The target is a ligand-binding SRPBCC domain-containing protein from Bacillaceae.

Target sequence: MFKHTFYYKTDILQPLETIWPFFQTNENLAAITGFPKIKVLGDKEVFKGSAVHLQLNFFIVKLNWKGEITETADRKYFIDEGLKIPFPFKSWRHVHAFKRLEGNGTRMIDRVEYTSFLPPFIVNLMLKGMFADRKRQLKKMFGSF

Starting minibinder sequence: DDDDDKETKRKKAAIIILMLLYSLKGLLREIDDDDDDSSSDDESSSSSSSKAIALIIKLIIAIRIVIIYFLAD

Predicted structure:
Amino acid sequence: MFKHTFYYKTDILQPLETIWPFFQTNENLAAITGFPKIKVLGDKEVFKGSAVHLQLNFFIVKLNWKGEITETADRKYFIDEGLKIPFPFKSWRHVHAFKRLEGNGTRMIDRVEYTSFLPPFIVNLMLKGMFADRKRQLKKMFGSF
Amino acid sequence: DDDDDKETKRKKAAIIILMLLYSLKGLLREIDDDDDDSSSDDESSSSSSSKAIALIIKLIIAIRIVIIYFLAD
Repeated sequence: MFKHTFYYKTDILQPLETIWPFFQTNENLAAITGFPKIKVLGDKEVFKGSAVHLQLNFFIVKLNWKGEITETADRKYFIDEGLKIPFPFKSWRHVHAFKRLEGNGTRMIDRVEYTSFLPPFIVNLMLKGMFADRKRQLKKMFGSF
Repeated sequence: DDDDDKETKRKKAAIIILMLLYSLKGLLREIDDDDDDSSSDDESSSSSSSKAIALIIKLIIAIRIVIIYFLAD
């Protein structure tokens, strides 16, 4: 069992007033995930206590992710925690932090605190790839620079 | 019973390998995007190739570990 904290930074030239509301629905989060394909089965909105219930479609198999939004702070951060989450994770606490940048930009910091049956060398590669793809999708969606 | 357990291991390994392959695609694109600094072609090309090779080696090692761990039996 391996414990690790993973960080990923994403800077977008869009104001916080645009980015923050986008991340307040689980459907929008699913829309910027290229793989696995995500279907939202639980609550669609992000609020303290809301269910994060997702179907993850890996083509060869569909898995369920069940979690909860445990904390929100308007235009600053929100936290989701895993309740019943698939291999390789045993626990998952994900802080989505947002900071206003000068010049109409927004900085996003993703802090993932996890325990896993696989070593961080493997897990962090997967996480980095996933967040890099998400960054690319966000820039495509909001990419007027 | 053993067949079910082995099939579960194969699915777990396949998911991890698929995630790693997809991650390679995204990370290679990120290297290319970082390398579009137009100040030096030779240095840019060498740096990009070195980073890409290192990433591919890391991925091969990760996939090999997954195969050994889940599929070696």

All structures and outcomes here are computed by structure prediction, not measured.

Problem: The first trial makes K12H+K58L in the binder. K12, in helix 1, rests against target F87, and K58, in helix 2, against target F121. How is this variant predicted to bind compared with the running best, the starting design?

Solution: More weakly in the model, so it is dropped. H12 and L58 touch the same rings as the lysines did, leaving the decline unexplained.

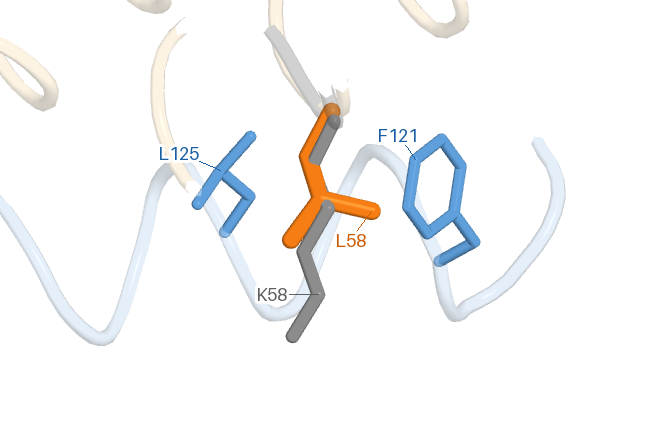
K58L near target F121 and L125, with the old side chain gray, the new one orange and target residues blue. Throughout, dashed lines are the polar contacts of just the one model drawn; the text goes by what most predictions agree on, which may be fewer bonds.

Problem: Binder L18, in helix 1, lies against target F35 and I60, and K58 against target F121. With L18Q+K58P, does the predicted hold change?

Solution: Yes, the modelled hold weakens, and the starting design stays. Both positions keep their partners, but a polar amide may suit those greasy neighbors poorly, and proline may strain helix 2.

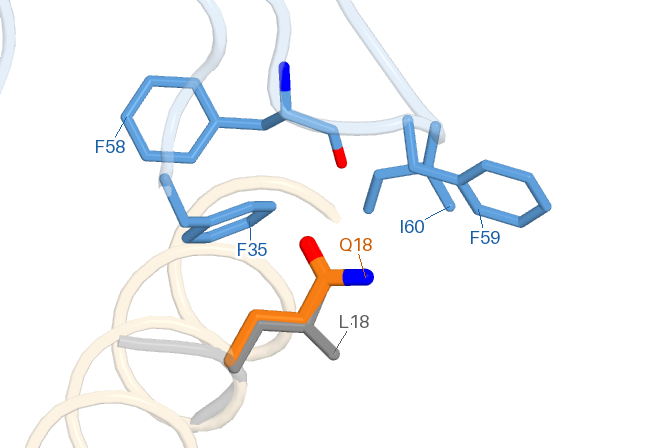
L18Q with target F35, F58, F59 and I60.

Problem: Binder Y22 touches target G34, F35 and D133, hydrogen-bonding to the aspartate. Y69, in helix 2, has no steady contact. Is Y22F+Y69M likely to harm binding?

Solution: No, it is predicted to help and becomes the running best. F22 keeps the ring's packing without the hydrogen bond, while M69 reaches target L118. The added nonpolar contact may explain the gain, though neither substitution is tested alone.

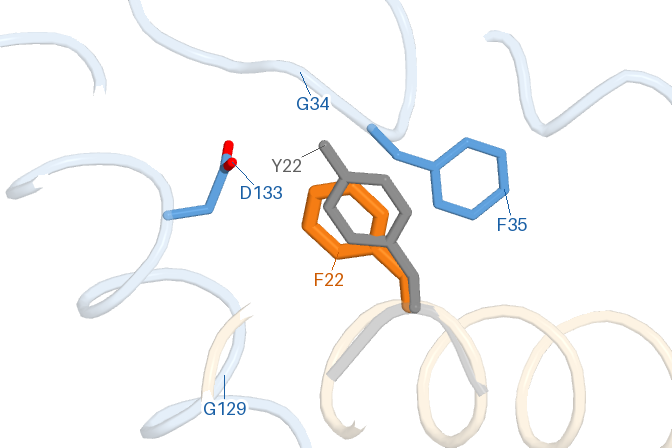
Y22F with target G34, F35, G129 and D133.

Problem: In helix 1, I16 meets target F87, P88, L118 and M126; M19 meets target F35, P36, F58 and M126; L27 meets target K128 and G129; and D36 has no steady partner. Is I16A+M19L+L27H+D36I expected to keep, gain or lose binding?

Solution: It is expected to lose binding and is set aside. A16 only grazes the target, L19 loses target F35 and P36, and I36 finds no partner. H27 adds a hydrogen bond to the target's L125 backbone, but this probably cannot offset the thinner hydrophobic packing.

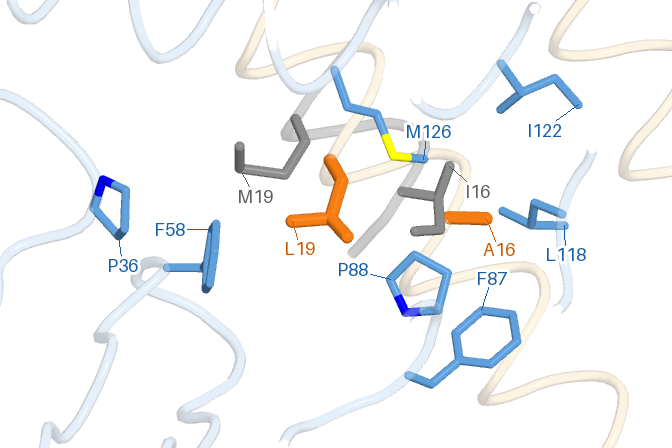
M19L and I16A with target P36, F58, F87, P88, L118 and M126.

Problem: Binder I16 and L18 sit on the hydrophobic patches around target F87 and F35, D33 forms a salt bridge with target R136, and I65 touches target F121 and I122. Would I16L+L18I+D33S+I65V improve on the running best?

Solution: No, the prediction is a setback. L16 and I18 keep their partners, but S33 gives up the salt bridge and the shorter V65 loses target F121. Either loss could contribute.

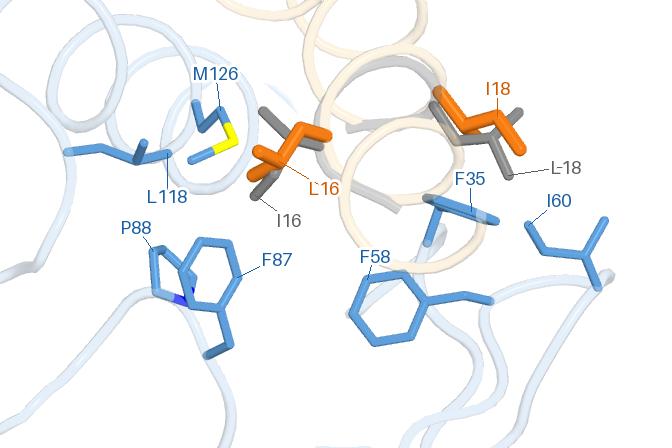
I16L and L18I with target F35, I60, F87, P88, L118 and M126.

Problem: Binder I15 contacts target F58, V61 and L63, I16 the patch around target F87, and F22 target G34, F35 and D133. R29 lies against the like-charged target R136. How does I15V+I16Y+F22Y+R29Q compare with the running best?

Solution: It is predicted to bind far more weakly and is discarded. The model cannot place it reliably, so its contacts are unknown. Crowding by Y16 is one possibility.

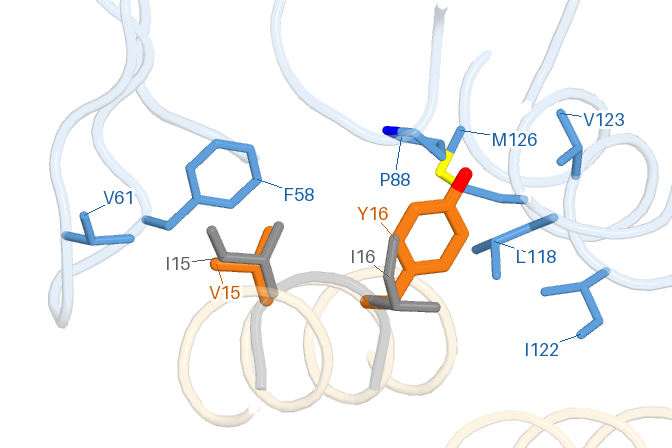
I16Y and I15V with target F58, V61, P88, L118, I122 and M126.

Problem: Binder G26, in helix 1, only brushes target G129 and A132, while I61, in helix 2, rests on target F121. Does G26S+I61T alter the predicted hold?

Solution: Yes, the model has it holding better, and both substitutions carry forward. S26 hydrogen-bonds to the target's G129 backbone and packs against G129 and D133. T61 retains target F121, and binder L59 now meets target L125. Serine plausibly fills space that glycine left empty, though its share of the gain is unknown.

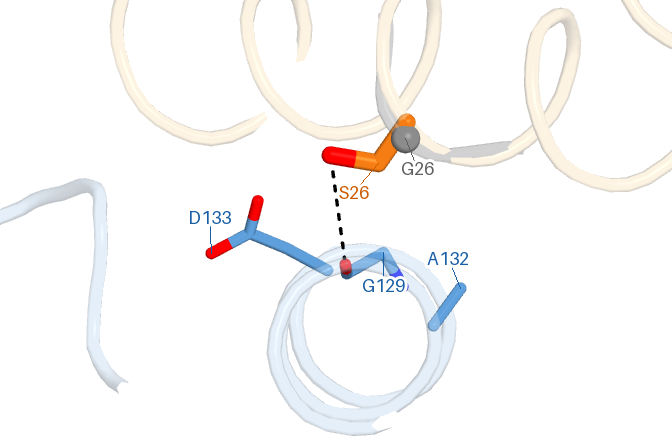
G26S with target G129, A132 and D133.

Problem: Binder L20 touches target I122 and M126. E30 hydrogen-bonds to target Y8 and forms a salt bridge with target K135. Is L20A+E30Y likely to be harmful?

Solution: Yes, a large loss is predicted, so the running best stays. No dependable pose emerges. Alanine may leave a hydrophobic gap, and tyrosine brings bulk without the charge to pair with lysine.

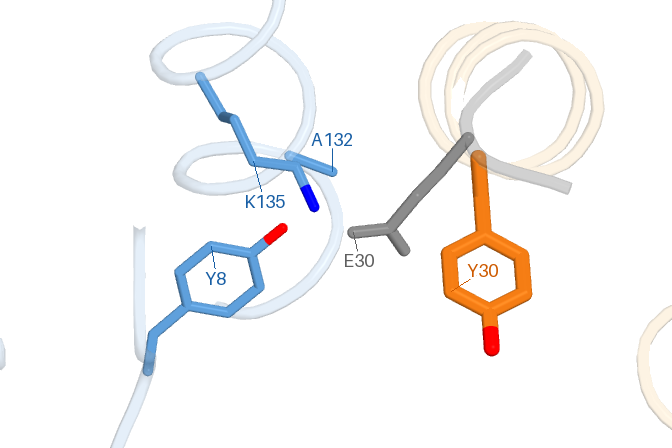
E30Y, laid onto the earlier design's pose, with target Y8, A132 and K135.

Problem: Binder I15, I16 and L18 cover hydrophobic target surface including F58, F87 and F35, respectively, while L27 lies over target K128 and G129. Should we expect I15V+I16M+L18I+L27W to keep, gain or lose binding?

Solution: Expect it to lose a great deal; it is dropped. M16 and I18 keep their partners, while V15 loses target V61 and L63. W27 reaches target L125 as binder L59 loses it, suggesting that the large ring disturbs neighboring packing.

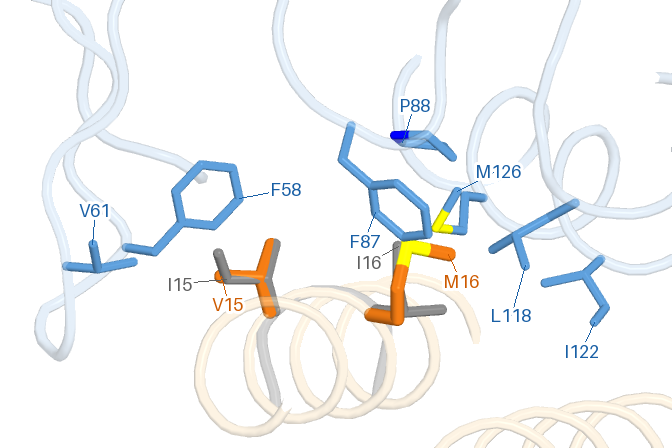
I16M and I15V with target F58, V61, F87, P88, L118 and M126.

Problem: Binder M19 and F22 share target F35, with M19 also reaching target M126 and F22 target D133. L27 touches target K128 and G129, and R29 target R136. Would M19Y+F22H+L27D+R29Q be an improvement?

Solution: No, it is a major predicted setback, with no trustworthy placement on the target. Putting more polar groups at three nonpolar positions may be too costly. The running best stands.

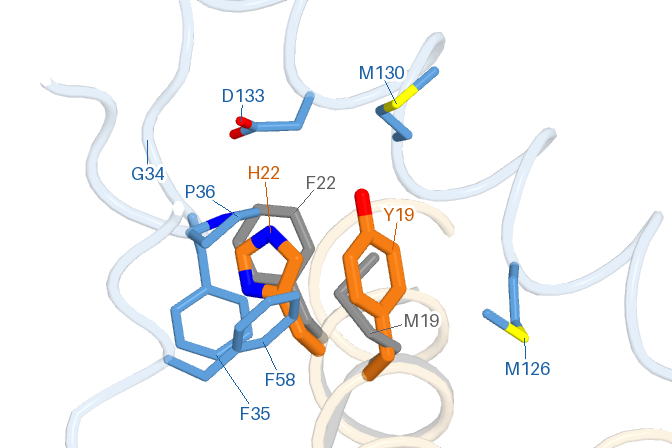
M19Y and F22H with target G34, F35, P36, F58, M126 and D133.

Problem: Binder D33 pairs with target R136, and F70, late in helix 2, touches target F87 and L118. Describe the predicted binding of D33L+F70W relative to the running best.

Solution: It is predicted to be weaker and is not kept. W70 finds no new partners, while L33 has no steady contact. Losing the salt bridge is a plausible cause, as with D33S, although neither substitution is isolated.

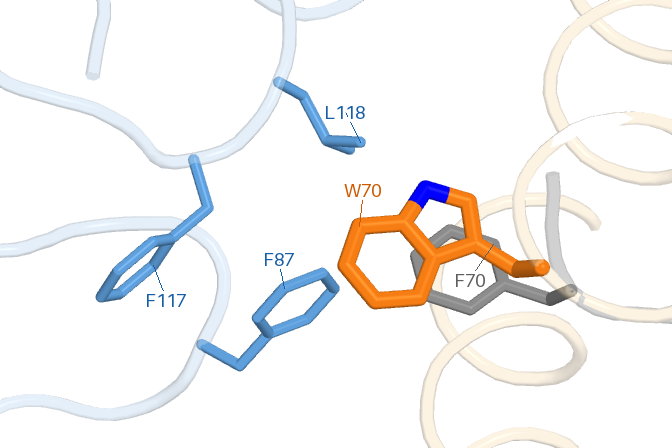
F70W with target F87, F117 and L118.

Problem: Binder F22 lies against target G34, F35 and D133. In helix 2, K58 now skims target F121 and L125, A62 touches target F121, and I65 touches target F121 and I122. Does F22K+K58F+A62S+I65W hold on any differently?

Solution: Yes, its predicted hold is far poorer, and it is discarded. The bound arrangement is too uncertain to read. Losing the ring at 22 or crowding helix 2 with new rings could be responsible.

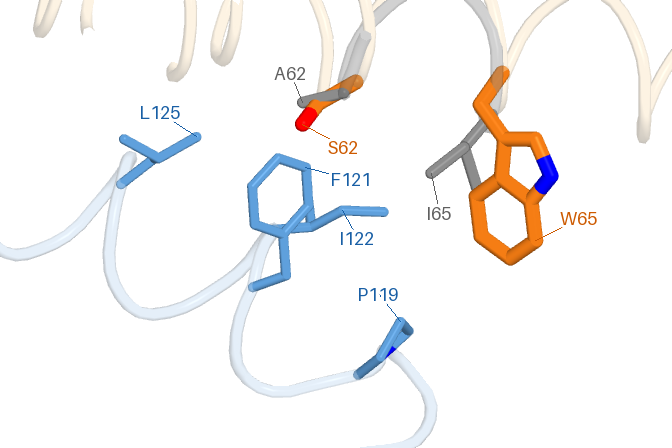
I65W and A62S, laid onto the earlier design's pose, with target P119, F121, I122 and L125.

Problem: Binder L27 rests on target K128 and G129, and V66, in helix 2, on target I122. Is L27W+V66M likely to hurt binding?

Solution: Yes, severely in the prediction, so the running best stays. W27 adds target L125. M66 moves from target I122 to L118, which binder M69 loses. Both W27 variants fare very poorly, casting suspicion on its bulk without isolating it.

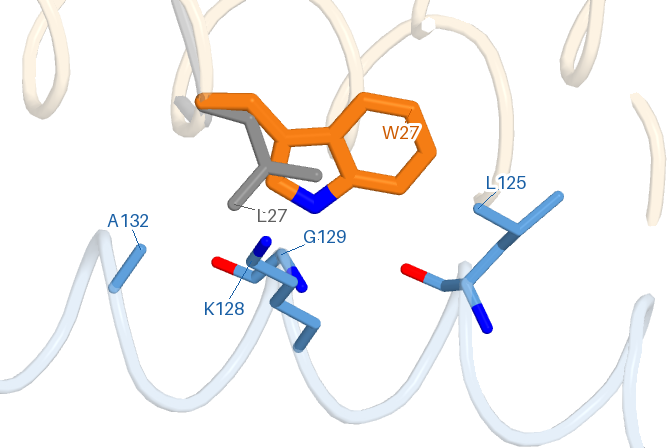
L27W with target L125, K128, G129 and A132.

Problem: Binder I15 touches target F58, V61 and L63, and S26 hydrogen-bonds to the target's G129 backbone. Is I15V+S26V expected to keep, gain or lose binding?

Solution: It is expected to keep about the same binding and is not adopted. V15 retains only target F58. V26 gives up the hydrogen bond and packs against target A132 and D133. That bond therefore seems dispensable, and I15V alone is unlikely to explain the earlier large losses.

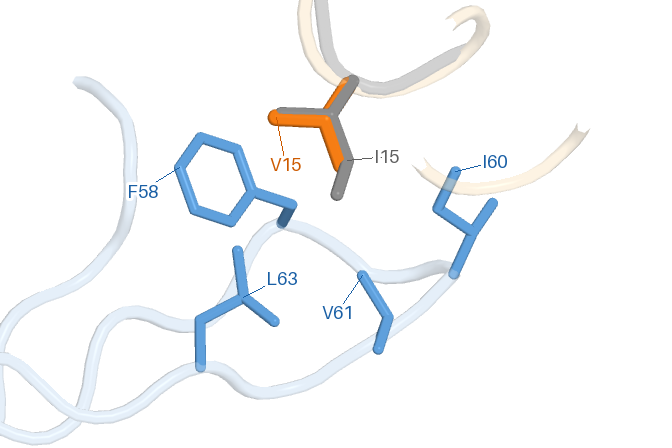
I15V with target F58, I60, V61 and L63.

Problem: Binder K11 has no steady partner. M19 spans target F35, P36, F58 and M126, L20 meets target I122 and M126, and L27 meets target K128 and G129. Would K11I+M19T+L20I+L27A improve our hit?

Solution: No, the model shows a large setback, and it is dropped. T19 keeps only target M126, I11 and I20 make glancing contact, and A27 has no steady partner. Helix 1 probably loses too much packing.

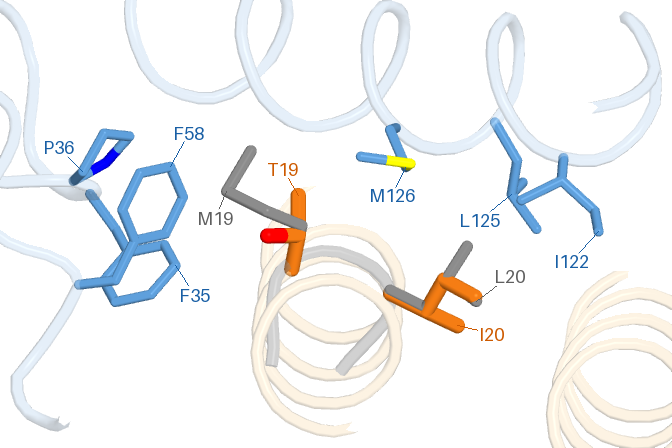
M19T and L20I with target F35, P36, F58, I122, L125 and M126.

Problem: Binder K12 touches target F87, L27 target K128 and G129, L59 target L125, and F70 target F87 and L118. How is K12Q+L27M+L59Y+F70L predicted to bind compared with the running best?

Solution: More tightly in the model, making it the new running best. Q12 and M27 keep their partners, and L70 keeps only target F87. Y59 adds a hydrogen bond to the target's L125 backbone, which binder S23 relinquishes while gaining packing on target M126 and G129. Binder M69 also reaches target P119. This adjusted fit may explain the gain, but no single substitution can be credited.

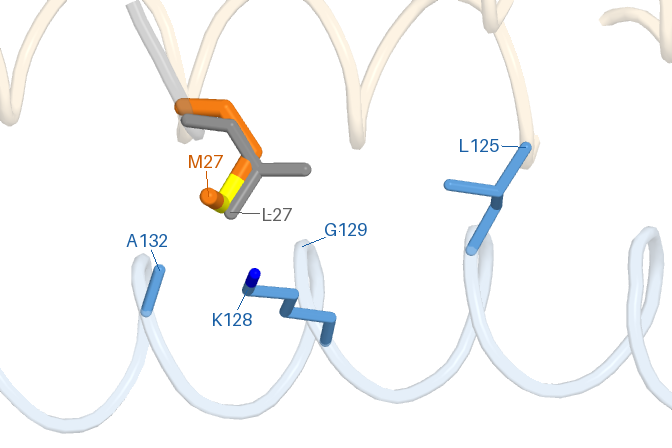
L27M with target L125, K128, G129 and A132.

Problem: Binder S23 nestles against target M126 and G129, hydrogen-bonding to the M126 backbone, and R29 lies against target R136. Does S23V+R29Q change the predicted hold?

Solution: Yes, the computed hold is much weaker, and the running best stays. V23 loses the hydrogen bond and shifts to target G129 and M130. Q29 hydrogen-bonds to target R136, but binder D33 loses its salt bridge there. A branched side chain may fit poorly at 23, though every variant containing R29Q also fares very poorly.

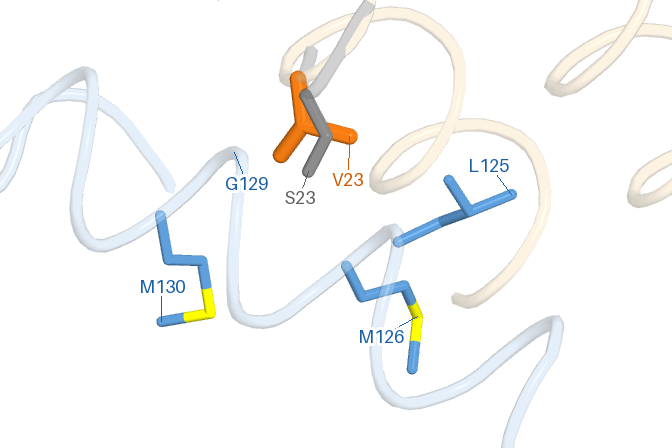
S23V with target L125, M126, G129 and M130.

Problem: Binder D5, early in helix 1, has no steady contact, while E30 forms a salt bridge with target K135. Is D5E+E30Q likely to be harmful?

Solution: No, it is predicted to be roughly neutral, and the running best is retained. E5 still has no partner. Q30 trades the salt bridge for a hydrogen bond to target Y8, suggesting that this position need not be charged.

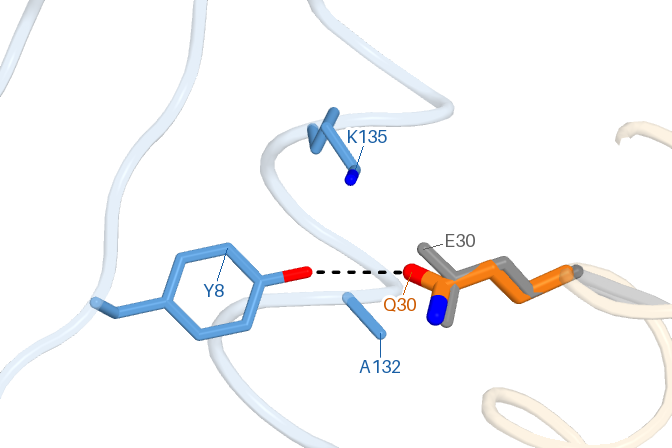
E30Q with target Y8, A132 and K135.

Problem: Binder L18, M19 and F22 all touch target F35, with F22 also meeting target G34 and D133. M69 covers target L118 and P119. Is L18I+M19Y+F22P+M69D expected to keep, gain or lose binding?

Solution: A large loss is expected, and it is set aside. I18 keeps its partners and Y19 adds target M130, but P22 retains only target F35, and D69 has no steady contact. Proline probably distorts helix 1, while aspartate is ill suited to a nonpolar patch.

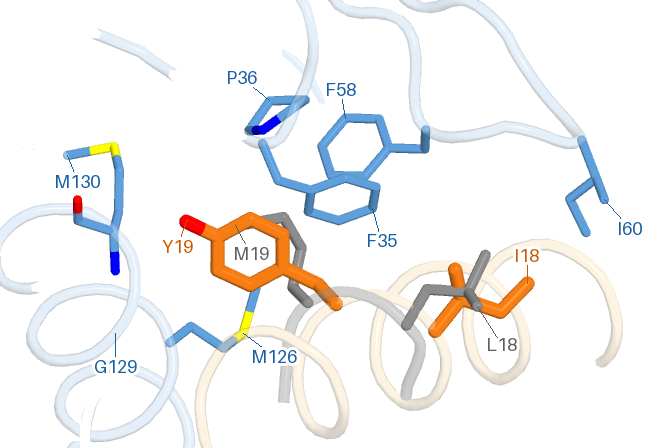
M19Y and L18I with target F35, P36, F58, I60, M126 and M130.

The overall best design carries K12Q+Y22F+G26S+L27M+L59Y+I61T+Y69M+F70L. It is predicted to bind far better than the start, and its interface is modelled with confidence.

Final sequence: DDDDDKETKRKQAAIIILMLLFSLKSMLREIDDDDDDSSSDDESSSSSSSKAIALIIKYITAIRIVIIMLLAD

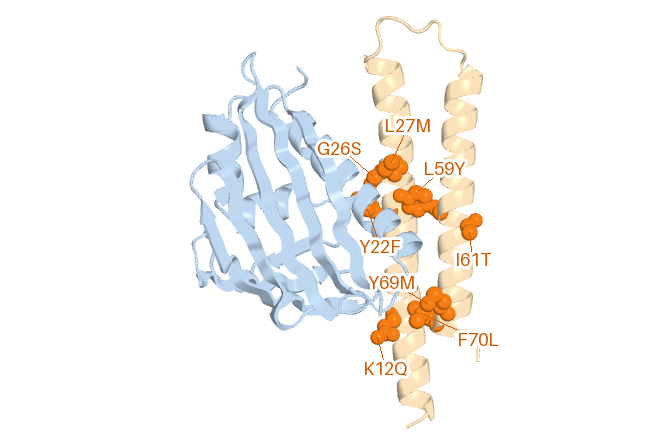
The final complex, with the target pale blue, the binder pale orange and side chains that differ from the start as orange spheres.

The predictions favor a largely hydrophobic binding face, although every trial combines substitutions, so individual preferences remain inferences. Binder I16, L18, M19, L20 and F22 form its center, covering target F35, F58, I60, F87 and M126, with I15 apparently tolerating valine. In helix 2, A62, I65, V66 and M69 supply small to medium nonpolar side chains for target L118, P119, F121 and I122.

Near target G129, the predictions favor serine at binder position 23, serine or valine at 26, and methionine or leucine at 27. Y59 offers both packing and a backbone hydrogen bond at target L125. At the polar edge, they favor keeping binder R29 and D33 beside target R136, while position 30 accepts glutamate or glutamine.

They weigh against shrinking positions 16, 19 and 20, placing tryptophan at 27, adding charge to the hydrophobic face, and putting proline in either helix.